# Design review: an antibody Fv against a Succinivibrionaceae pullulanase

The target was a pullulanase from Succinivibrionaceae, possibly a single domain of it.

Target sequence: MNSTKKMMITSVAAVFLLSSCSSNNAPVASLVPGGFSINEKAVYLRGEMNDYEVSESYRLRKDDEDTYCTVATLRADWAPYKFKFADADWSDGSNFGYRNPPGILHEGSAPVELSANSKFEEISFYPKSDGVYRFCLIKDDNRFFASVQKTSHRSLLSMAQLMKLSKAN

Starting Fv: VH: EVQLQESGPGLVKPSQSLSLTCTVTGYSIDDYDILNWLRQLPGNKLEWMGYIFFFDLTLYNPSLKRRISITRDTSKNQFFLQLNSVTTEDTATYYCARSEEDDGETKDYWGQGTSVTVSS VL: DIQMTQTTSSLSASLGDRVTISCRASQDIDEELNWYQQKPDGTVKLLIYYADNLESGVPSRFSGSGSGTDYSLTISNLDQDDIATYFCQQDDDMPLTFGGGTKLEIK

In silico complex, binder last:
Amino acid sequence: MNSTKKMMITSVAAVFLLSSCSSNNAPVASLVPGGFSINEKAVYLRGEMNDYEVSESYRLRKDDEDTYCTVATLRADWAPYKFKFADADWSDGSNFGYRNPPGILHEGSAPVELSANSKFEEISFYPKSDGVYRFCLIKDDNRFFASVQKTSHRSLLSMAQLMKLSKAN
Amino acid sequence: EVQLQESGPGLVKPSQSLSLTCTVTGYSIDDYDILNWLRQLPGNKLEWMGYIFFFDLTLYNPSLKRRISITRDTSKNQFFLQLNSVTTEDTATYYCARSEEDDGETKDYWGQGTSVTVSS
Amino acid sequence: DIQMTQTTSSLSASLGDRVTISCRASQDIDEELNWYQQKPDGTVKLLIYYADNLESGVPSRFSGSGSGTDYSLTISNLDQDDIATYFCQQDDDMPLTFGGGTKLEIK
């Protein structure tokens, strides 16, 4: 095993608020301690894996440059799992669903492009096995993408260490 | 020094539920810890049963998933195993363990194990 | 499930010997392989993680090697404290699985 590091990065939140109309404004991403927000609203994984619950355990958090992730336990015999990334109120600008049909992810699929003003465009993910899966929102300029990858046990250990050091609330 | 200790009844009747407690000392467990239950069946067969991890998410061995429940209580510094509808095939030594990574190094802290017999 | 096989179930050796314990996975596990020591009293300790990394506090006479499906634990200069059963365990895919163990005895 390589003694791979890991860098705990303290994010400095730069608040640049834009007054947005409800439907077509580009989302304004911001970072608060340990969390990802759009237009100052926390964004969560919401779907069949968690009954669309708003919970801190499913809040997207920075994983890498322009990549924001959370994890969920999935069962292969319940496939597919429909999901979105959204704030608590399903607000325009922070309600992410597939931009173009069919909005399907398999393990190893290319990321699916998202619209931030989704209503019914849920992504369907097909896990091949029971396990912990990492759900990511990827920002590329004004475009957003979704990816889902199965998480290894070692990656969970690394995430646990990082979360303990950051004391994410 | 981090220590884990299993406790619970050593004898359980078939069709009943097995309940075990892991008590942690020397470390305060929290919502980010990865906390395992394992067992050693006759013939040296070690089996990972499951773990509880971030914000009480759980993952269970498919062989047990409809019978197993793992929970934790950070205010008591404990986590728990419940195994329902036991049979004599559940007779084993049960271990609790905490998994972590510290500066790229994997670390495991195992309890000493507790023997459970399922018998009429 | 990934099956882990330790074909040698027990092994006898003399103090000071060098022994090698083998472990085979049913598929490539990309060096996601750990070795555990279980003492006769039931105490379990992690010795080697990620195929060849020695856990802090473990004597340097222990070493791990291997890749793909084939892995080995080597104990040099065998000591009385090495009487134990040794298990390999993969953490490449869930569920986590163990080998059947190799019991080491000293003559």
């Amino acid at each position: 095993m390589n003694s791979t590091k890991k860098m705990m990065i303290t994010s400095v939140a730069a608040v640049f608020l834009l007054s947005s109309c409800s439907s077509n404004n580009a989302p304004v991403a911001s970072l608060v301690p340990g969390g990802f927000s759009i237009n100052e609203k926390a964004v969560y994984l919401r779907g069949e894996m968690n009954d669309y619950e708003v919970s801190e355990s499913y809040r997207l958090r920075k994983d890498d440059e322009d990549t924001y992730c959370t994890v969920a336990t999935l069962r292969a015999d319940w496939a597919p799992y429909k999901f979105k990334f959204a704030d608590a109120d399903w607000s325009d600008g922070s309600n992410f669903g597939y931009r173009n049909p069919p909005g399907i992810l398999h393990e190893g699929s290319a990321p699916v492009e998202l619209s931030a003003n989704s209503k019914f465009e849920e992504i369907s993910f097909y896990p091949k096995s029971d396990g912990v899966y990492r759900f990511c929102l990827i920002k590329d300029d004004n475009r957003f993408f979704a990816s889902v990858q199965k998480t290894s046990h070692r990656s969970l250990l690394s995430m646990a260490q990082l979360m303990k050091l950051s004391k994410a609330n | 020094e981090v220590q884990l200790q299993e406790s619970g009844p050593g004898l359980v009747k078939p069709s009943q539920s097995l309940s075990l407690t892991c008590t942690v000392t020397g470390y305060s467990i929290d919502d980010y810890d990865i906390l395992n239950w394992l067992r050693q069946l006759p013939g040296n067969k070690l089996e990972w049963m499951g773990y509880i991890f971030f914000f009480d998410l759980t993952l269970y061995n498919p062989s047990l998933k409809r019978r197993i429940s793992i929970t934790r209580d950070t205010s008591k510094n404990q986590f728990f195993l419940q195994l329902n509808s036991v049979t004599t095939e559940d007779t084993a030594t049960y271990y609790c363990a905490r998994s972590e990574e510290d500066d790229g190094e994997t670390k495991d802290y195992w309890g000493q194990g507790t023997s459970v017999t399922v018998s009429s | 499930d990934i099956q882990m096989t330790q074909t040698t179930s027990s092994l006898s050796a003399s103090l000071g010997d060098r022994v090698t314990i083998s472990c085979r996975a049913s598929q490539d596990i990309d060096e996601e392989l750990n070795w555990y020591q279980q003492k006769p009293d039931g105490t379990v300790k992690l010795l080697i993680y990620y195929a060849d990394n020695l856990e802090s506090g473990v004597p340097s006479r222990f070493s791990g090697s291997g890749s793909g499906t084939d892995y080995s634990l080597t104990i040099s200069n065998l000591d009385q404290d090495d009487i134990a059963t040794y298990f390999c365990q993969q953490d490449d895919d869930m569920p986590l699985t163990f080998g059947g163990g190799t019991k080491l005895e000293i003559k």

The site centred on a helical stretch from His153 to Lys167, where hydrophobic Leu156, Leu157, Ala160 and Met163 lay between the positive charges of Arg154 and Lys164. Nearby strands contributed Val71, Thr73, Val132 and Lys150.

Numbering is sequential along each chain. Binder residues are marked VH or VL, and unmarked residues are the target's. All structures and binding effects described here were computed, not measured.

## 1. VH F54L + VH E101F

Relative to the starting design, VH F54L + VH E101F was predicted to bind far worse. In CDR-H2, VH Phe54 had nestled among Val71, Leu156, Met159, Ala160 and Met163. In CDR-H3, VH Glu101 had lain against Leu157 and hydrogen-bonded to the side chain and backbone of Ser158. The mutant could not be placed reliably, and either the smaller hydrophobe or the lost carboxylate could have been responsible.

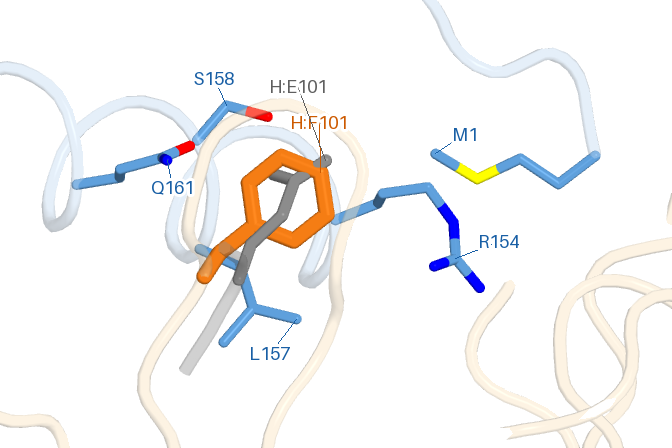
VH E101F laid onto the earlier pose near Arg154, Leu157, Ser158 and Gln161, with the old side chain gray, the new one orange and target residues blue. Throughout, dashed lines are the polar contacts of just the one model drawn; the text follows the consensus of the predictions, so the two can differ.

## 2. VH D33E + VH F54W

For VH D33E + VH F54W, the prediction was much poorer binding. VH Asp33, in CDR-H1, had formed a salt bridge with Lys164. Glutamate kept the charge but lengthened its reach, while tryptophan may have crowded the patch occupied by VH Phe54. No dependable pose emerged to test either explanation.

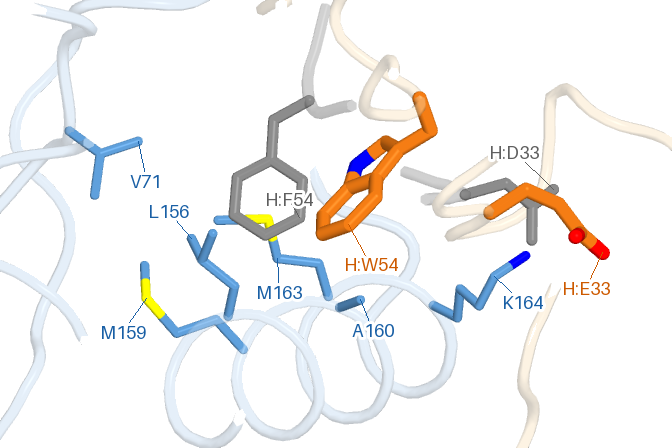
VH D33E + VH F54W laid onto the earlier pose, with Val71, Leu156, Met163 and Lys164.

## 3. VH Y27L + VH F54I

On this prediction, VH Y27L + VH F54I would make binding far weaker. Leucine could not supply the hydrogen bond from VH Tyr27 to Lys164, and isoleucine lacked the flat ring of VH Phe54. The new contacts were uncertain. Three poor mutants now shared the loss of that phenylalanine, suggesting that its shape mattered, though each carried a second change.

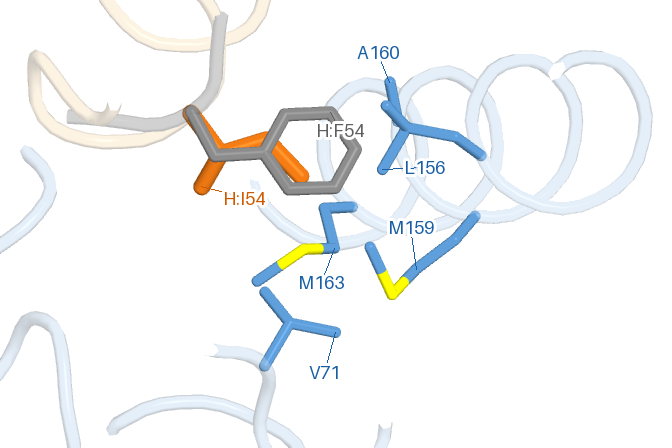
VH F54I among Val71, Leu156, Met159, Ala160 and Met163.

## 4. VH D102F + VL D92E

When it came to VH D102F + VL D92E, predicted binding improved. VH residue 102, in CDR-H3, only grazed Gln161 before and after. In CDR-L3, VL Asp92 had no lasting partner, whereas the longer glutamate just reached Ser152. Elsewhere, VH Leu57 left Tyr58. These contacts did not explain the gain. Both changes were carried forward as the running best.

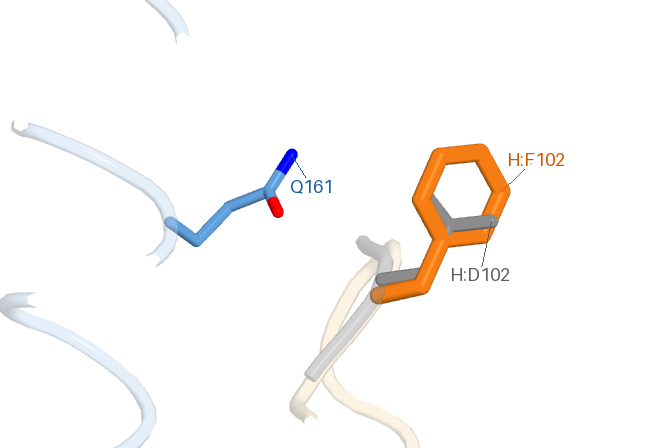
VH D102F beside Gln161.

## 5. VH E101Y

With VH E101Y in place, modelled binding was far weaker than for the running best, and no reliable pose was found. This single change replaced the carboxylate that hydrogen-bonded to Ser158. A bulky phenol probably could not fit the same space or reproduce that bonding geometry.

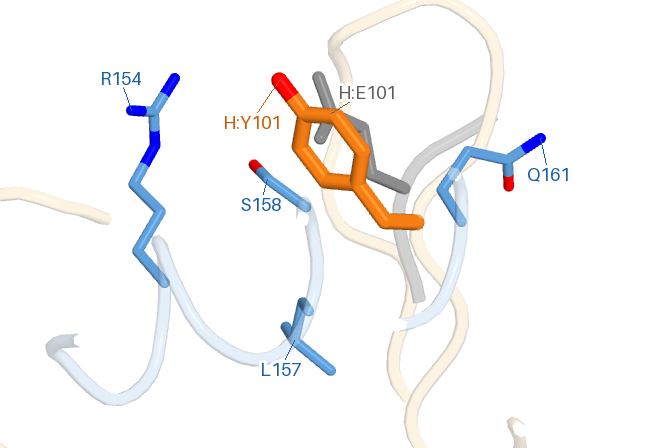
VH E101Y with Arg154, Leu157, Ser158 and Gln161.

## 6. VH S99T + VL D93T

The computed result for VH S99T + VL D93T was severely impaired binding. VH Ser99 had only brushed His153 and Leu157, and threonine packed against the latter. However, replacing VL Asp93 removed a salt bridge to Lys150. The pose shifted, separating VH Ile34 from Leu156 and breaking the bond from VH Glu101 to the Ser158 backbone. The lost charge was a plausible cause, but was not isolated.

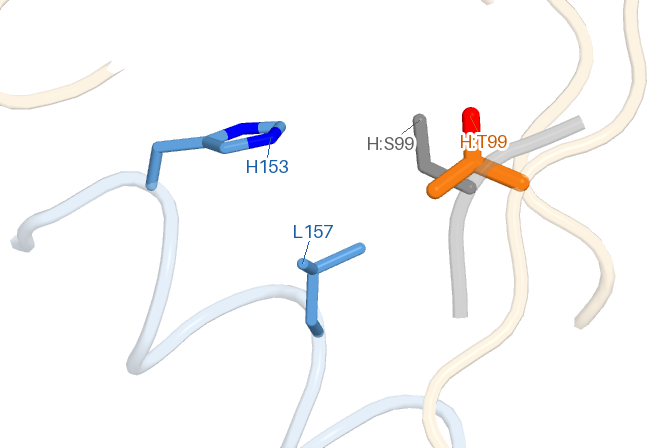
VH S99T beside His153 and Leu157.

## 7. VH Y32G + VH E101F

Relative to the running best, VH Y32G + VH E101F was expected to bind far worse. Glycine removed a CDR-H1 ring that had covered Met163, Lys164 and Lys167, while an aromatic again replaced the glutamate at Ser158. The complex could not be modelled with confidence. Since VH E101Y alone had been very costly, the glycine's share remained unknown.

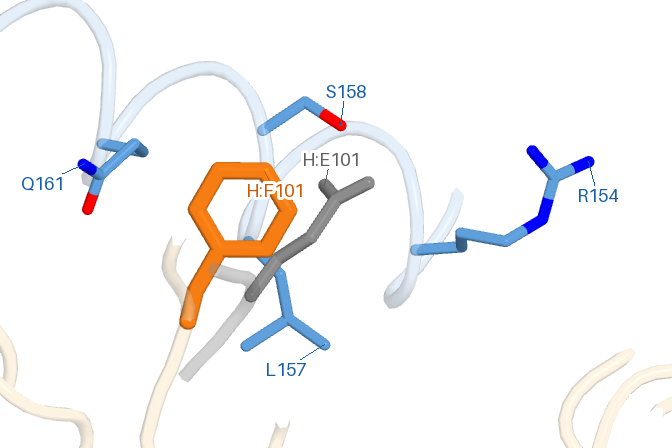
VH E101F laid onto the earlier pose, with Arg154, Leu157, Ser158 and Gln161.

## 8. VH Y51F

For VH Y51F, the prediction was much poorer binding. VH Tyr51, in CDR-H2, had rested against His153 and Leu156, and removing just its hydroxyl left no trustworthy pose. Those contacts did not explain so large an effect; the hydroxyl may have supported the binder's own structure.

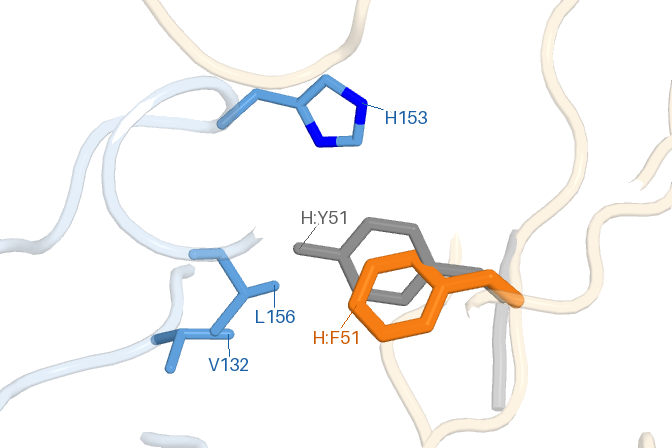
VH Y51F laid onto the earlier pose, with Val132, His153 and Leu156.

## 9. VH I34M

On this prediction, VH I34M would make binding stronger. The CDR-H1 isoleucine had contacted Leu156, Leu157 and Ala160. Methionine kept both leucines and exchanged Ala160 for His153, while VH Tyr51 lost touch with Leu156. A longer, unbranched side chain probably followed the helix surface more easily. The change joined the running best.

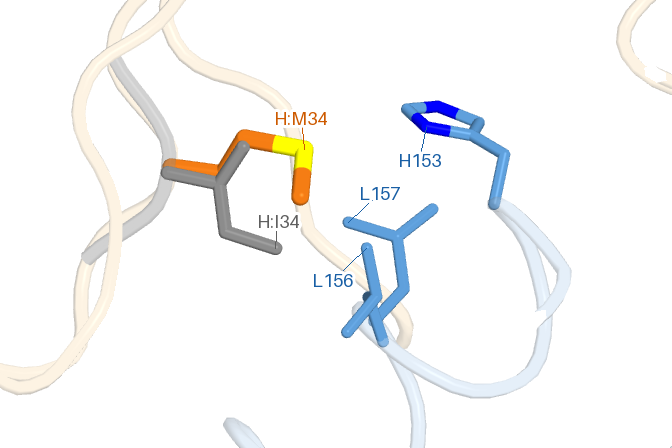
VH I34M with His153, Leu156 and Leu157, the old binder laid onto the new pose.

## 10. VL Y50F

When it came to VL Y50F, predicted binding stayed about where it was. The CDR-L2 ring still leaned on Arg154 and now also met Lys5, suggesting that this hydroxyl contributed little. The change was not kept.

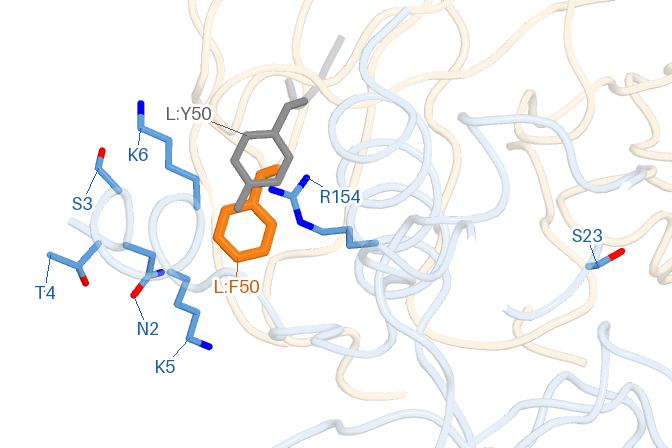
VL Y50F near Arg154, Lys5 and neighbouring target residues.

## 11. VH D33Y

With VH D33Y in place, modelled binding was far weaker than for the running best. The salt bridge to Lys164 became a hydrogen bond, and in the shifted pose VH Asp30 also lost its bridge to that lysine. VH Phe54 left Val71, and VH Pro62 left Asp130. New packing of VH Tyr32 against Ala160 and VL Met94 against His153 apparently could not compensate.

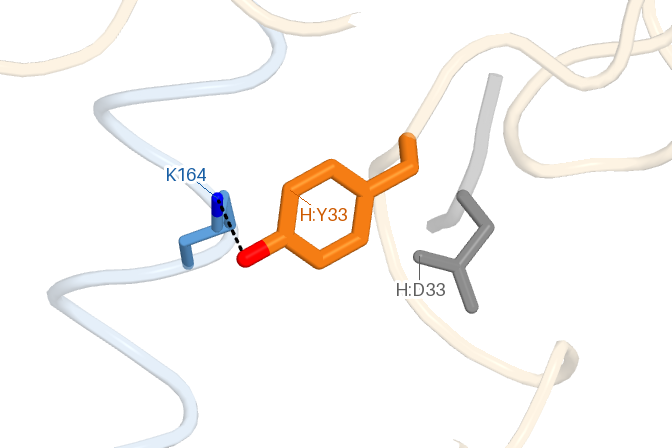
VH D33Y beside Lys164, the old binder laid onto the new pose.

## 12. VH D108M + VL M94E

The computed result for VH D108M + VL M94E was improved binding. VL Met94, in CDR-L3, had only skimmed Asp130, Lys150 and His153. Glutamate packed against His153 and hydrogen-bonded to its backbone and side chain. VH residue 108 made no persistent target contact in either form.

The pose shifted, bringing VH Tyr32 onto Ala160, VH Thr106 onto Leu157 and VL Asp91 into a hydrogen bond with His153. VH Asp33 lost its salt bridge, and VH Glu101 lost Leu157 and the Ser158 backbone bond. The bonds around His153 offered the likeliest explanation, though neither change was tried alone. Both were carried forward.

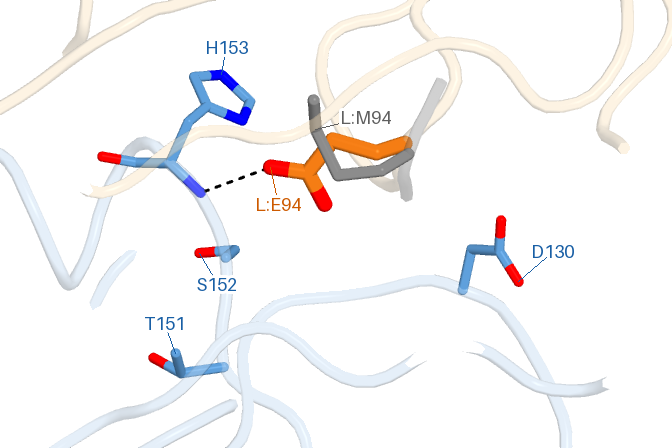
VL M94E with Asp130, Thr151, Ser152 and His153.

## 13. VH Y32L + VH F53Y

Relative to the running best, VH Y32L + VH F53Y was predicted to bind worse. VH Leu32 kept Met163 and Lys164 but lost Ala160. VH Tyr53 kept Leu156, gained Val132 and hydrogen-bonded to Thr73, but gave up Leu157 and Ala160. The Lys164 bridge passed from VH Asp30 to VH Asp33, and VH Leu57 left Ala72. Reduced coverage around Ala160 may have outweighed the new contacts.

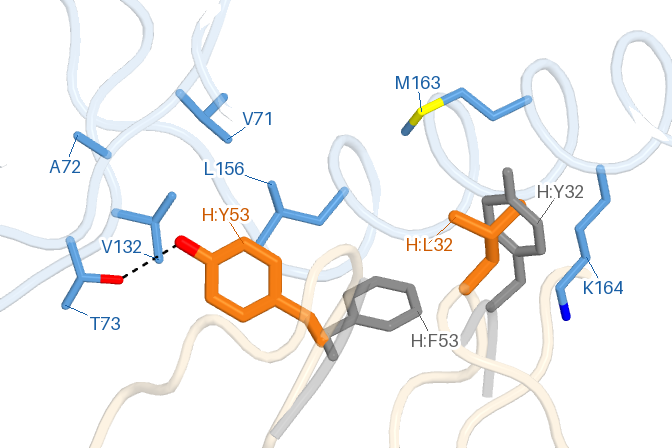
VH Y32L + VH F53Y with Thr73, Val132, Leu156, Met163 and Lys164.

## 14. VH E105N

For VH E105N, the prediction was roughly unchanged binding. Neither side chain at this CDR-H3 position engaged the target steadily, so its charge seemed dispensable. VH Glu101 regained Leu157, but the change was not kept.

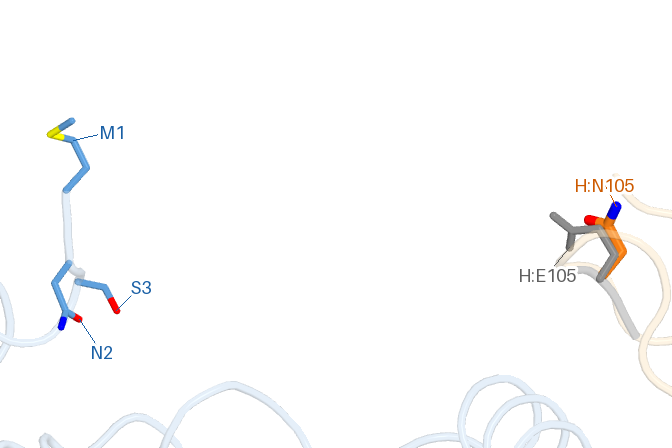
VH E105N near Met1, Asn2 and Ser3.

## 15. VH L59I

On this prediction, VH L59I would make binding far weaker. Both isomers sat against Gly131, and the mutant added packing of VH Tyr51 on His153 and VH Glu101 on Leu157. The contacts therefore did not explain the loss. Branching nearer the backbone may have strained CDR-H2.

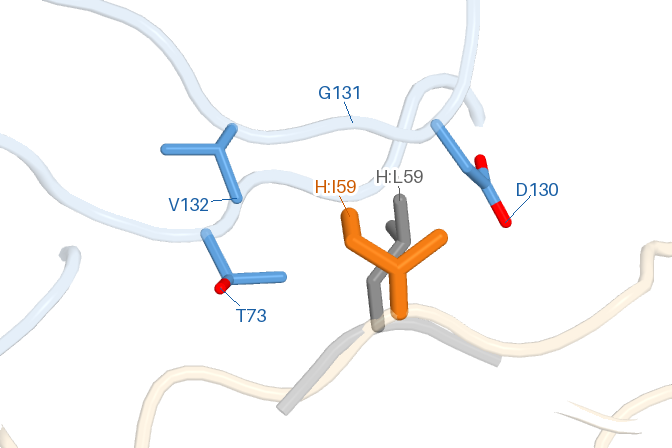
VH L59I with Thr73, Asp130, Gly131 and Val132.

## 16. VH D103E

When it came to VH D103E, predicted binding held about level. Neither acid had a stable target partner from this CDR-H3 position, and VH Glu101 again recovered Leu157 without evident benefit. The running best stood.

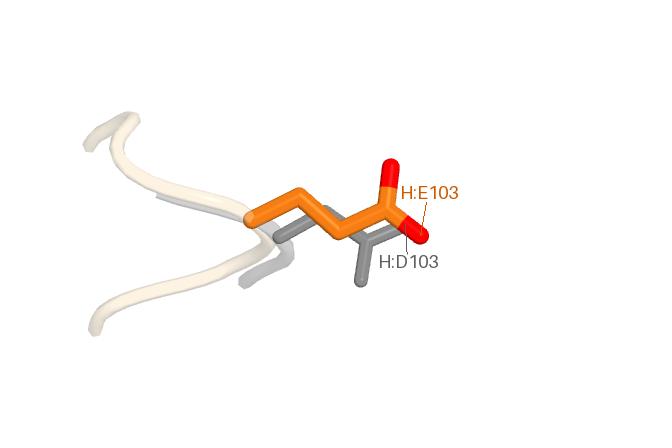
VH D103E, with no target residue close enough to draw.

## 17. VH F53W + VH L57S

With VH F53W + VH L57S in place, modelled binding was far weaker than for the running best. VH Phe53 had covered Leu156, Leu157 and Ala160, while VH Leu57 spanned Ala72, Val132 and Leu156. Enlarging one and making the other small and polar plausibly disrupted this hydrophobic cluster, but no credible pose was available to show how.

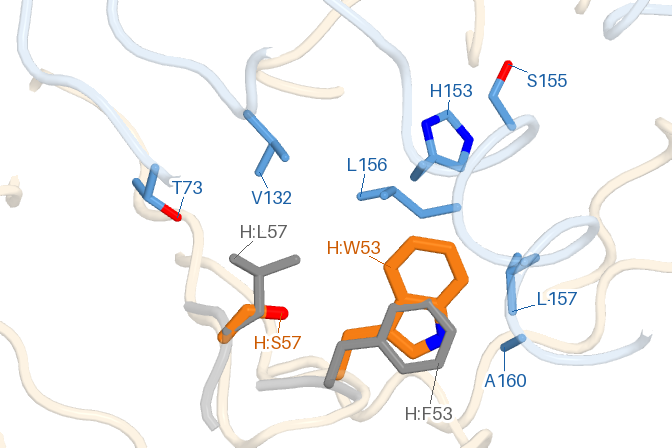
VH F53W + VH L57S laid onto the earlier pose, with Val132, Leu156, Leu157 and Ala160.

## The final design and what the predictions favored

Mutant 12 was the best overall, carrying VH I34M + VH D102F + VH D108M + VL D92E + VL M94E. It was predicted to bind far better than the start, with a confidently modelled interface.

Final Fv: VH: EVQLQESGPGLVKPSQSLSLTCTVTGYSIDDYDMLNWLRQLPGNKLEWMGYIFFFDLTLYNPSLKRRISITRDTSKNQFFLQLNSVTTEDTATYYCARSEEFDGETKMYWGQGTSVTVSS VL: DIQMTQTTSSLSASLGDRVTISCRASQDIDEELNWYQQKPDGTVKLLIYYADNLESGVPSRFSGSGSGTDYSLTISNLDQDDIATYFCQQDEDEPLTFGGGTKLEIK

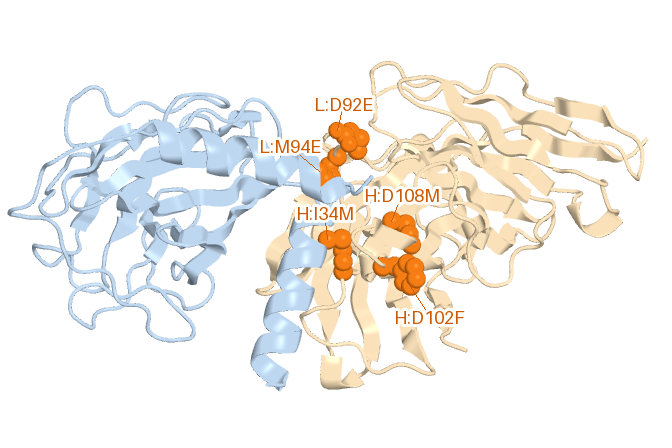
The final complex, with the target pale blue, the binder pale orange and side chains that differ from the start as orange spheres.

The predictions favored hydrophobic cover over the helix and adjoining strands: aromatic VH Tyr32, VH Phe53 and VH Phe54, flexible VH Met34, and aliphatic VH Leu57 and VH Leu59. Around this core they favored acids, with VH Asp30 at Lys164, VL Glu32 and VL Glu92 at Arg154, VL Asp93 at Lys150, and VL Asp91 and VL Glu94 at His153.

They disfavored tyrosine in place of VH Asp33 or VH Glu101, although both acids later lost contacts in a better design. Replacing VH Phe53 or VH Phe54 also looked risky, on the evidence of paired changes only. Conservative changes at the interface were not necessarily safe: VH Y51F and VH L59I each sharply weakened predicted binding.